# Fitting a minibinder to the helices and sheet of an EthD domain

A protein surface that mixes oily and charged side chains poses two chemical problems at once. Nonpolar groups favor being covered, while charged groups resist losing their water unless they get a partner in return. The site on this bacterial EthD domain-containing protein offered both: leucine, methionine and phenylalanine on its strands, beside helices bearing arginine, lysine and glutamate.

Target sequence: MMVKLVAIYRKPEDIDAFDKHYFEVHGPLAEKMPGLIKMEVSKIYGTPMGESDLHLMAEMYFESKEALTEALSSSEGRAAGKDLRGFAGPIVSMHFAEVV

Starting minibinder, 78 residues: QYVIFFLSDEEMAAYKREGQEVYEASGGNPEVVREFYRKLAEELVARTAEEDKEVARFFLPVYFFYLLEEIEKEAAAQ

All structures and binding outcomes here came from computational prediction, and none was measured in an experiment.

In the starting model, the binder's third helix laid F58, F59 and V62 against nonpolar target residues, including M94 and F96. The binder's N-terminal loop ran past target K82 and R85, while that loop, helix 1 and helix 3 converged on target R78. A script chose the mutations, and each trial was built on and compared with the incumbent, the best design up to that point. Mutations always refer to the binder.

## The nonpolar patch and its borders

Trial 1 made F59L in helix 3, and the result was far inferior by the score. Binder F59 had rested against target G81, L84 and M94, whereas the leucine variant could not be placed on the target with confidence. Leucine is also hydrophobic, but it is shorter and lacks a flat face. Since glycine leaves a helix backbone exposed, the ring probably covered space near target G81 that leucine could not.

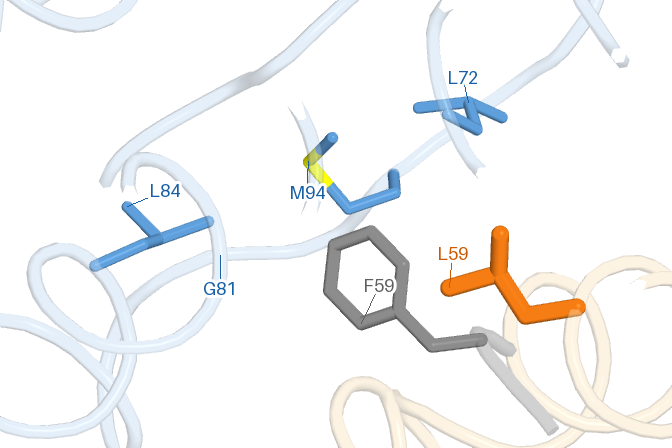
F59L near target L72, G81, L84 and M94, with the old side chain in gray, the new one in orange and target residues in blue. Here and below, any dashes link polar atoms that lie close in one sampled model; the discussion ignores those that don't recur across predictions.

Trial 2 paired F5L in the loop with F65Y in helix 3, a combination computed to be unfavorable. Binder position 5 still leaned on target R85 and position 65 on target T69, and binder F58 even gained a contact with target L72. One mutation removed a ring and the other added a hydroxyl, but the contacts did not explain the decline or assign it to either. The starting design remained the incumbent.

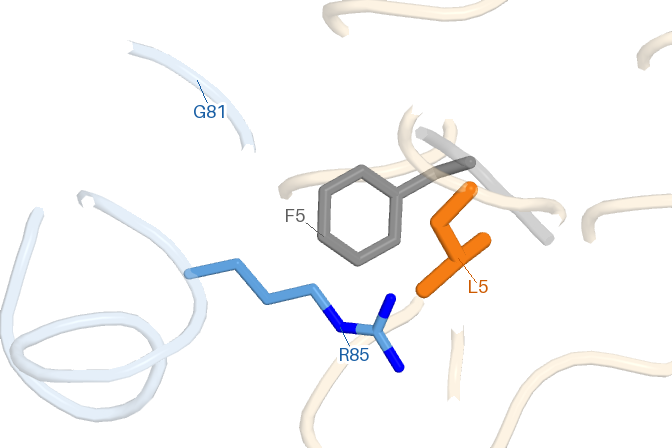
F5L beside target G81 and R85.

In trial 3, V55F in helix 3 was predicted to be highly advantageous and gave a new incumbent. Valine had only grazed target G89. Phenylalanine reached across target L84, R85, G89, V92 and M94, where a helix, a loop and a strand come together, although binder F59 gave up its contact with target L84. The likely gain came from filling a largely nonpolar recess that was too deep for valine.

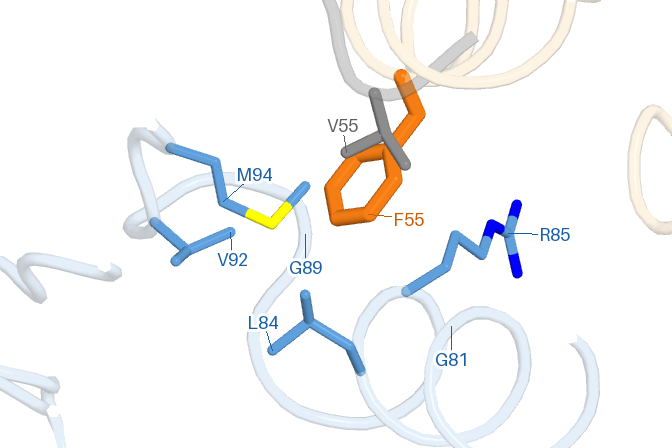
V55F among target G81, L84, R85, G89, V92 and M94.

Y63A, further along helix 3, was computed to be strongly unfavorable in trial 4. The tyrosine had lain against target S73 and R78, and with alanine no reliable binding arrangement emerged. An aromatic ring can support both the long stem and the flat charged end of an arginine. A methyl group presumably left that surface uncovered.

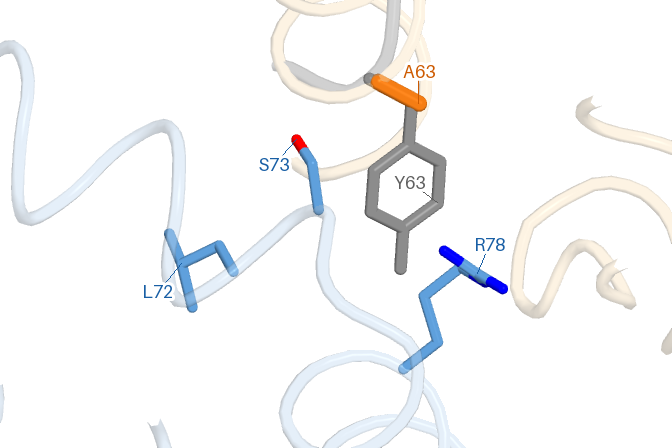
Y63A next to target L72, S73 and R78.

Trial 5 combined F55E and F59S, which together were predicted to be severely damaging. Binder F55 had occupied the recess around target L84 and V92, with binder F59 alongside on target M94. Without the two rings, the binder's position became uncertain. Glutamate is costly to bury and serine covers little surface, so either could have been responsible.

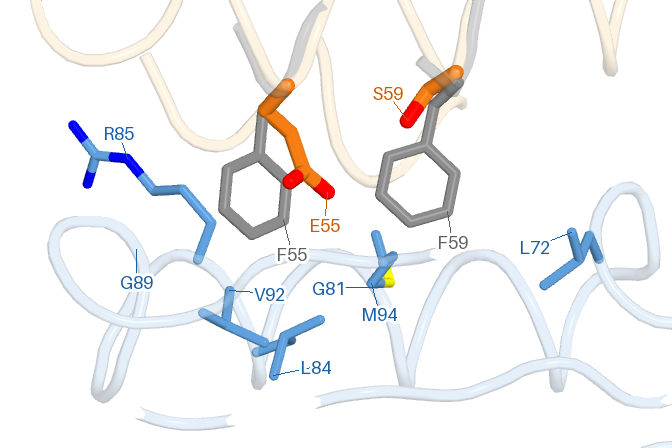
F55E and F59S laid onto the earlier design's pose, near target L84, R85, V92 and M94.

## Around target R78

Trial 6 introduced M12Q in helix 1 and was far inferior by the score. Methionine had nestled against target R78, but the glutamine variant yielded no dependable complex. The two side chains are similar in length, which suggested that polarity was the trouble. A thioether can sit comfortably along an arginine, while an amide needs hydrogen-bond partners to replace the water it sheds.

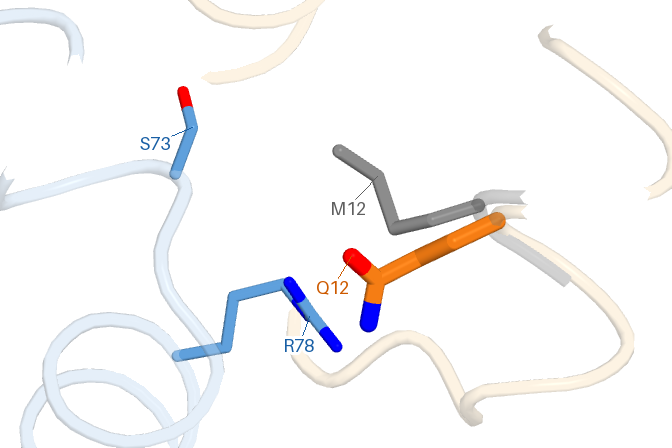
M12Q superimposed on the earlier design's pose, with target S73 and R78.

The loop mutation L7F, in trial 7, was computed to be favorable and joined V55F in the incumbent. Both before and after, binder position 7 made a backbone hydrogen bond to target R78. The contacts therefore did not account for the gain. The ring may have helped to settle the loop, but that was only a possibility.

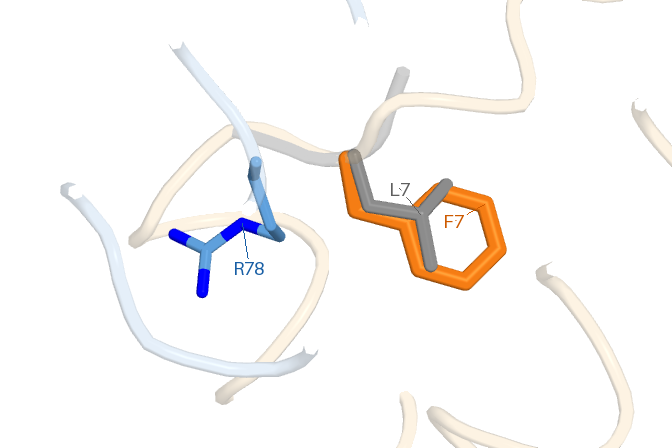
L7F alongside target R78.

With Y63D, trial 8 produced a variant predicted to be badly damaged. Binder Y63 had covered target S73 and R78, and the aspartate version found no convincing placement. An acid near an arginine can look attractive on paper, but aspartate is short and has no broad face to pack with. As with alanine, loss of the ring was the simplest explanation.

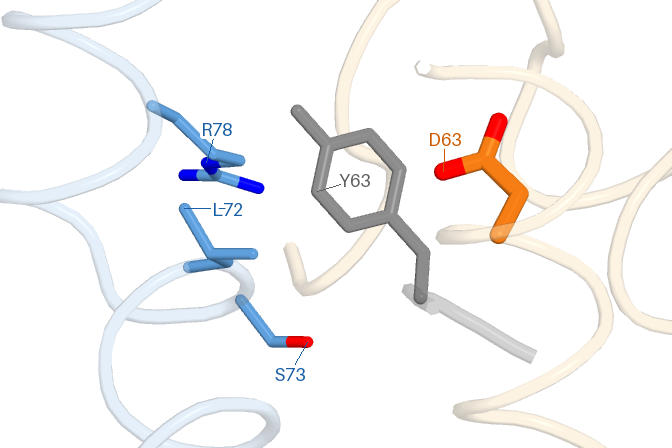
Y63D with target L72, S73 and R78.

Trial 9 put D9W into helix 1, where it was computed to be highly unfavorable. Binder D9 had formed a salt bridge with target R78, and the tryptophan complex was too uncertain to interpret. The mutation removed a negative charge and added a great deal of bulk, and this trial alone could not separate those effects.

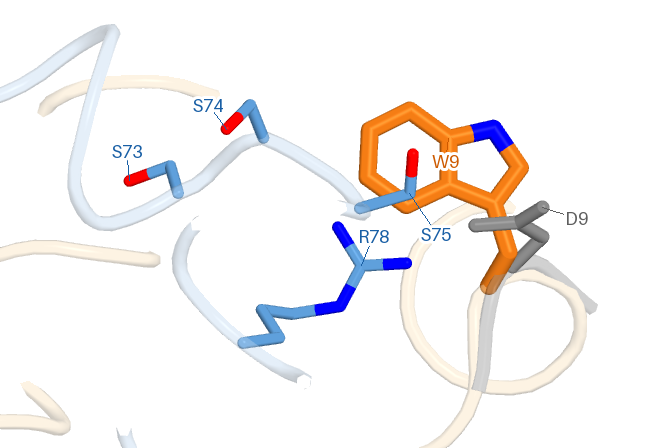
D9W laid onto the earlier design's pose, beside target S73, S74, S75 and R78.

F7R in the loop and E69N in helix 3 came together in trial 10, and the pair was markedly inferior by the score. In the incumbent, binder F7 made its backbone hydrogen bond to target R78, and binder E69 sat near the like-charged target E66. The variant had no well-defined docking position. A new arginine near target R78 could plausibly have been repelled, although neither mutation was tested alone.

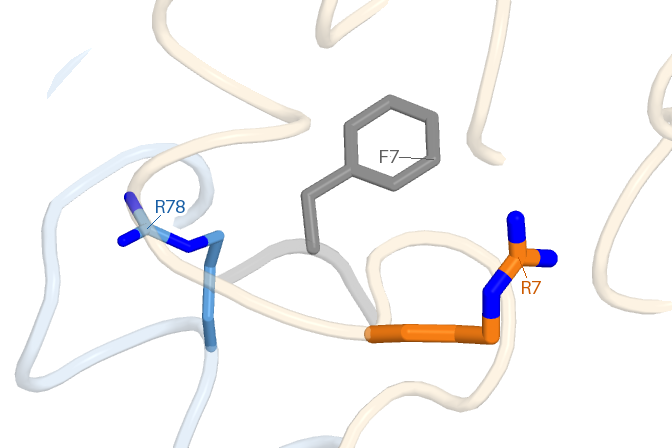
F7R overlaid on the earlier design's pose, near target R78.

Trial 11 joined F7N with M12F and was predicted to be very damaging. Binder N7 lost the backbone hydrogen bond to target R78 and merely brushed target K82. Binder F12 only skimmed target S73 and R78, where methionine had made firm contact with the arginine. Both changes thus loosened the hold on the same target residue, a likely cause of the decline, though their shares were unknown.

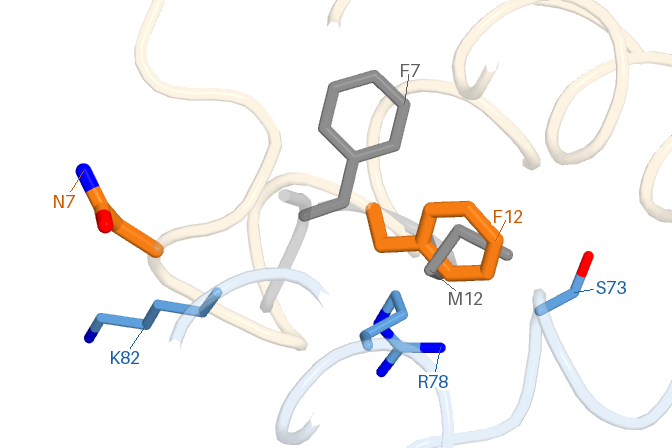
F7N and M12F with target S73, R78 and K82.

For trial 12 the mutation was D9H, and it was computed to be strongly unfavorable. The acid that had paired with target R78 was gone, and the binder could not be located reliably. Histidine is much smaller than tryptophan and is usually neutral. That both fared so poorly pointed to the missing carboxylate more than to bulk alone.

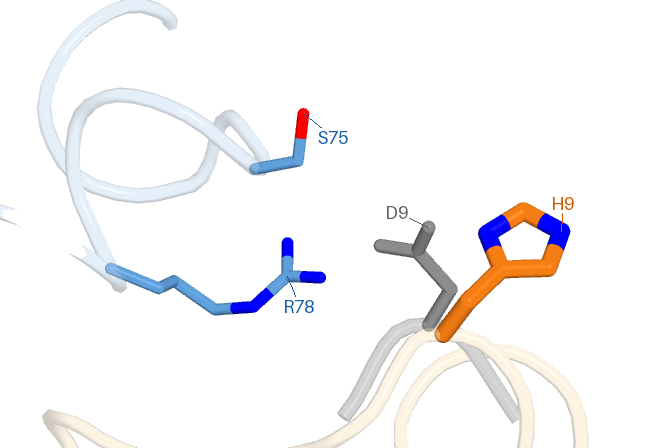
D9H placed on the earlier design's pose, next to target S75 and R78.

## Helix 3 and the charged rim

Trial 13 made F55W and V62Y, giving a design far inferior by the score. Binder F55 had fitted between target L84, R85, G89, V92 and M94, while binder V62 had tucked against target T69, L72 and F96. No trustworthy arrangement survived the double enlargement. Crowding was the natural inference, because a helix cannot easily make room for one side chain without lifting its neighbors, but it could have arisen at either position.

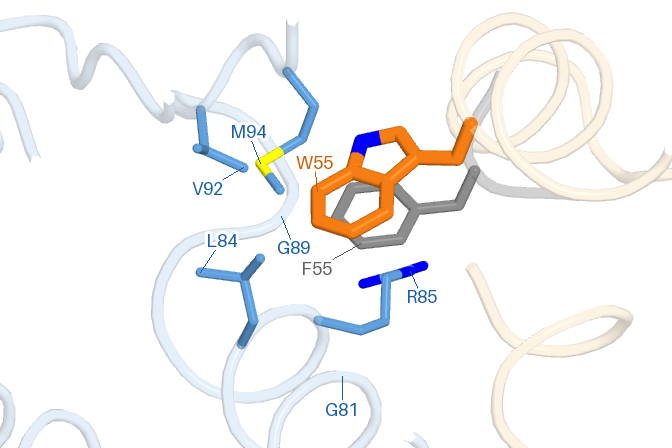
F55W among target G81, L84, R85, G89, V92 and M94.

In trial 14, I4D in the loop and E69N in helix 3 were together predicted to be advantageous, and both were carried forward. Binder I4 had made no consistent contact, whereas D4 formed salt bridges with target K82 and R85. Binder N69 had no lasting partner, but it no longer held a negative charge beside target E66. Meanwhile, binder D52 traded its salt bridge with target R85 for simple packing.

Both mutations made electrostatic sense, one adding attraction and the other relieving repulsion, so neither could claim the gain alone. The presence of E69N here did cast more suspicion on F7R in trial 10.

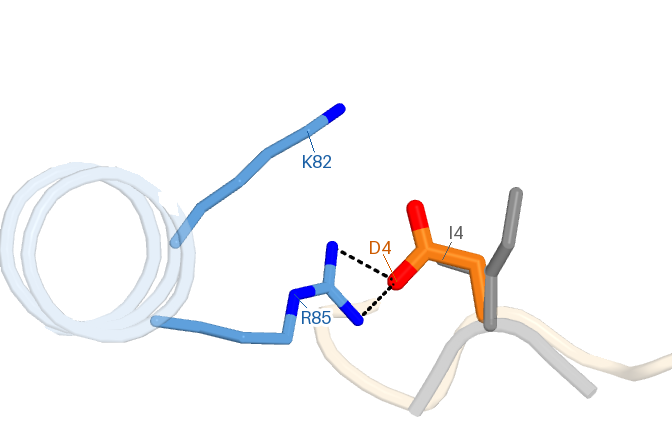
I4D beside target K82 and R85.

Y63E was computed to be very unfavorable in trial 15. Glutamate did reach target R78 and form a salt bridge, replacing the tyrosine's packing on target S73 and R78, but the binder shifted. Binder F58 picked up target L5 and L72, and binder F59 picked up target L84. Against that, target R78 lost both its hydrogen bond with binder F7 and its salt bridge with binder D9, and binder D4 parted from target K82.

The new ion pair apparently came at the expense of an existing network. Along with the alanine and aspartate variants, this suggested that the tyrosine's shape helped to hold the interface in register.

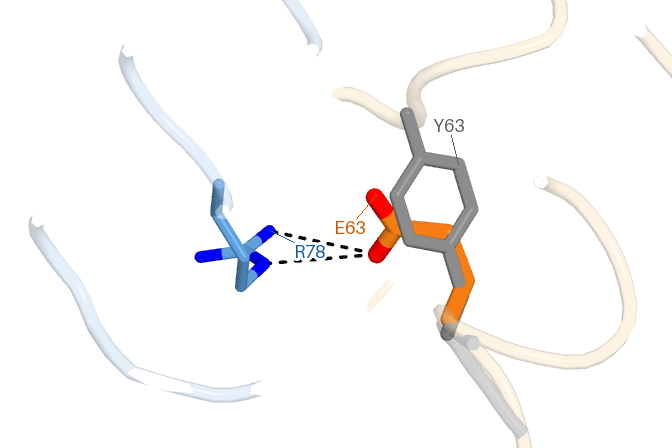
Y63E and target R78, with the old binder laid onto the new pose.

## The binder's loop and the edge at target T69

Trial 16 combined F5P in the loop with F65Q in helix 3, and the result was superior by the score and became the incumbent. Binder F5 by then made only glancing contact with target R85, as did proline, and glutamine kept the contact with target T69. Elsewhere, binder D52 recovered its salt bridge with target R85, binder F58 met target L5, and binder F59 met target L72.

Proline restricts a loop's motion, and glutamine suits a helix surface near water, so either might have helped. Trial 2 had changed the same positions unfavorably, in an earlier design, which suggested that the choice of replacements or their context mattered.

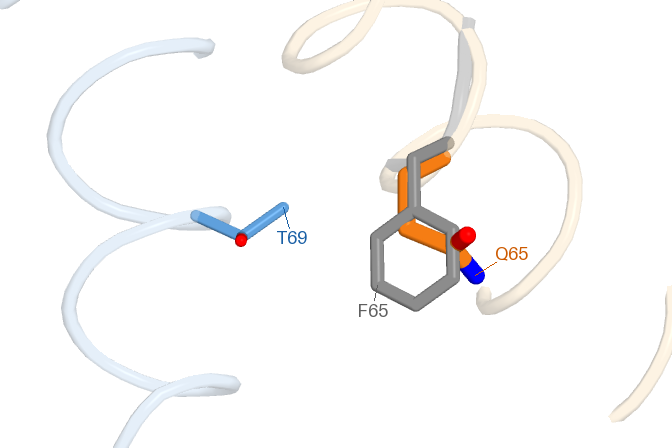
F65Q next to target T69.

Q65T, in trial 17, was predicted to be tolerated, with essentially no change, and the incumbent kept glutamine. Threonine lay against target T69, as phenylalanine, tyrosine and glutamine had before it. Since a short branched side chain served about as well as a longer amide, this contact seemed to demand no precise shape.

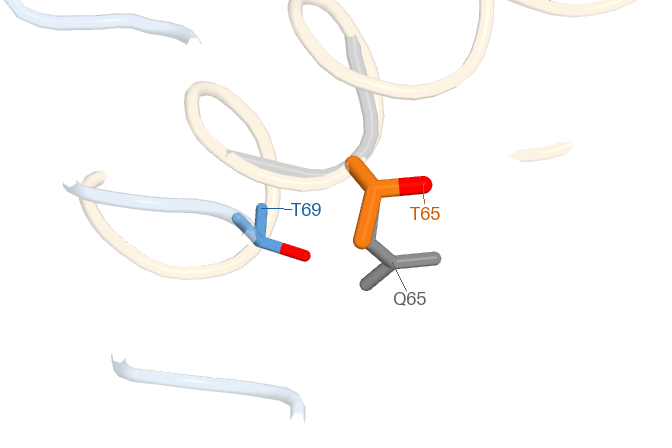
Q65T next to target T69.

Trial 18 applied F7L, a return to the starting residue, and was computed to be about neutral, so phenylalanine stayed. The backbone hydrogen bond to target R78 persisted, while a salt bridge between binder K73 and target E66 dropped out. The edge that phenylalanine had shown in trial 7 was not evident here. The contacts did not say why, and its benefit may have depended on the neighboring loop residues, which had since changed.

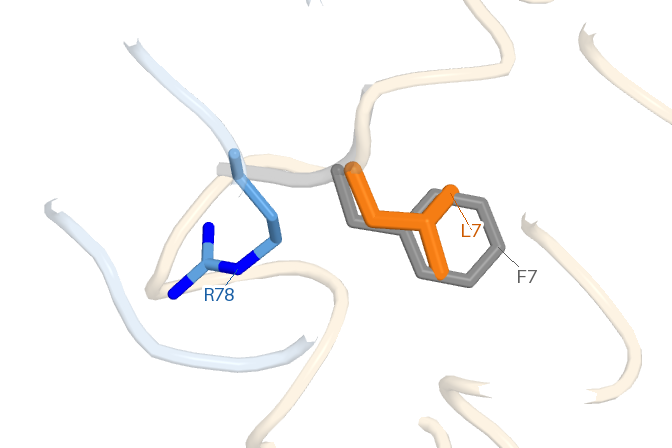
F7L alongside target R78.

## The whole interface

The best design overall was that of trial 16, which carried I4D, F5P, L7F, V55F, F65Q and E69N. It was far superior to the start by the score, and its interface was predicted with confidence.

Final sequence: QYVDPFFSDEEMAAYKREGQEVYEASGGNPEVVREFYRKLAEELVARTAEEDKEFARFFLPVYFQYLLNEIEKEAAAQ

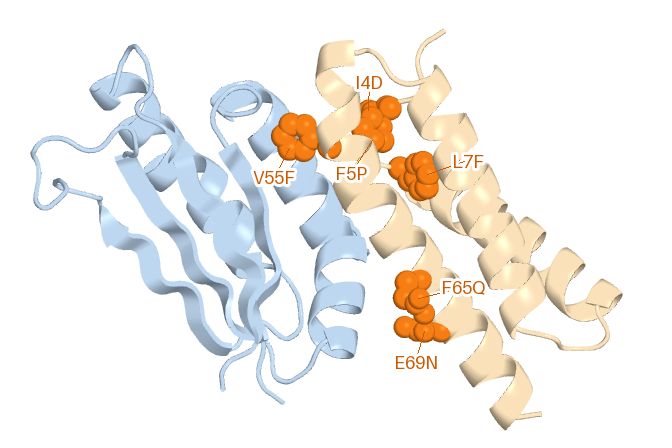
The whole final complex, with the target in pale blue, the binder in pale orange and the side chains that differ from the start as orange spheres.

The predictions favored a closely fitted nonpolar face on binder helix 3. Phenylalanine at position 55, the one large gain traced to a single mutation, filled the recess by target L84, G89 and V92. Binder position 59 preferred phenylalanine to leucine over target M94. Binder F58 and V62 covered target F96 and its neighbors, and binder Y66 lay on target E70 and S73, though none of these was varied alone.

Around target R78, the favored binder offered a mixture of chemistries: tyrosine at 63 and methionine at 12 for packing, aspartate at 9 for charge, and a backbone hydrogen bond at 7, with phenylalanine or leucine as the side chain. At the rim, the best design set binder D4 against target K82 and R85 and binder D52 against target R85, with a neutral N69 and a positive K73 on the binder near target E66. Binder position 5 accepted proline, and position 65 accepted glutamine or threonine.

The predictions argued against shrinking the rings at binder positions 59 and 63, removing the acid at 9, or putting a polar amide at 12. On the less direct evidence of paired mutations, they also disfavored polar residues at 7, 55 and 59, and extra bulk at 55 and 62. Added charge was favored where it reached a partner from an otherwise idle position, and disfavored where it replaced a ring that was already packed against the target.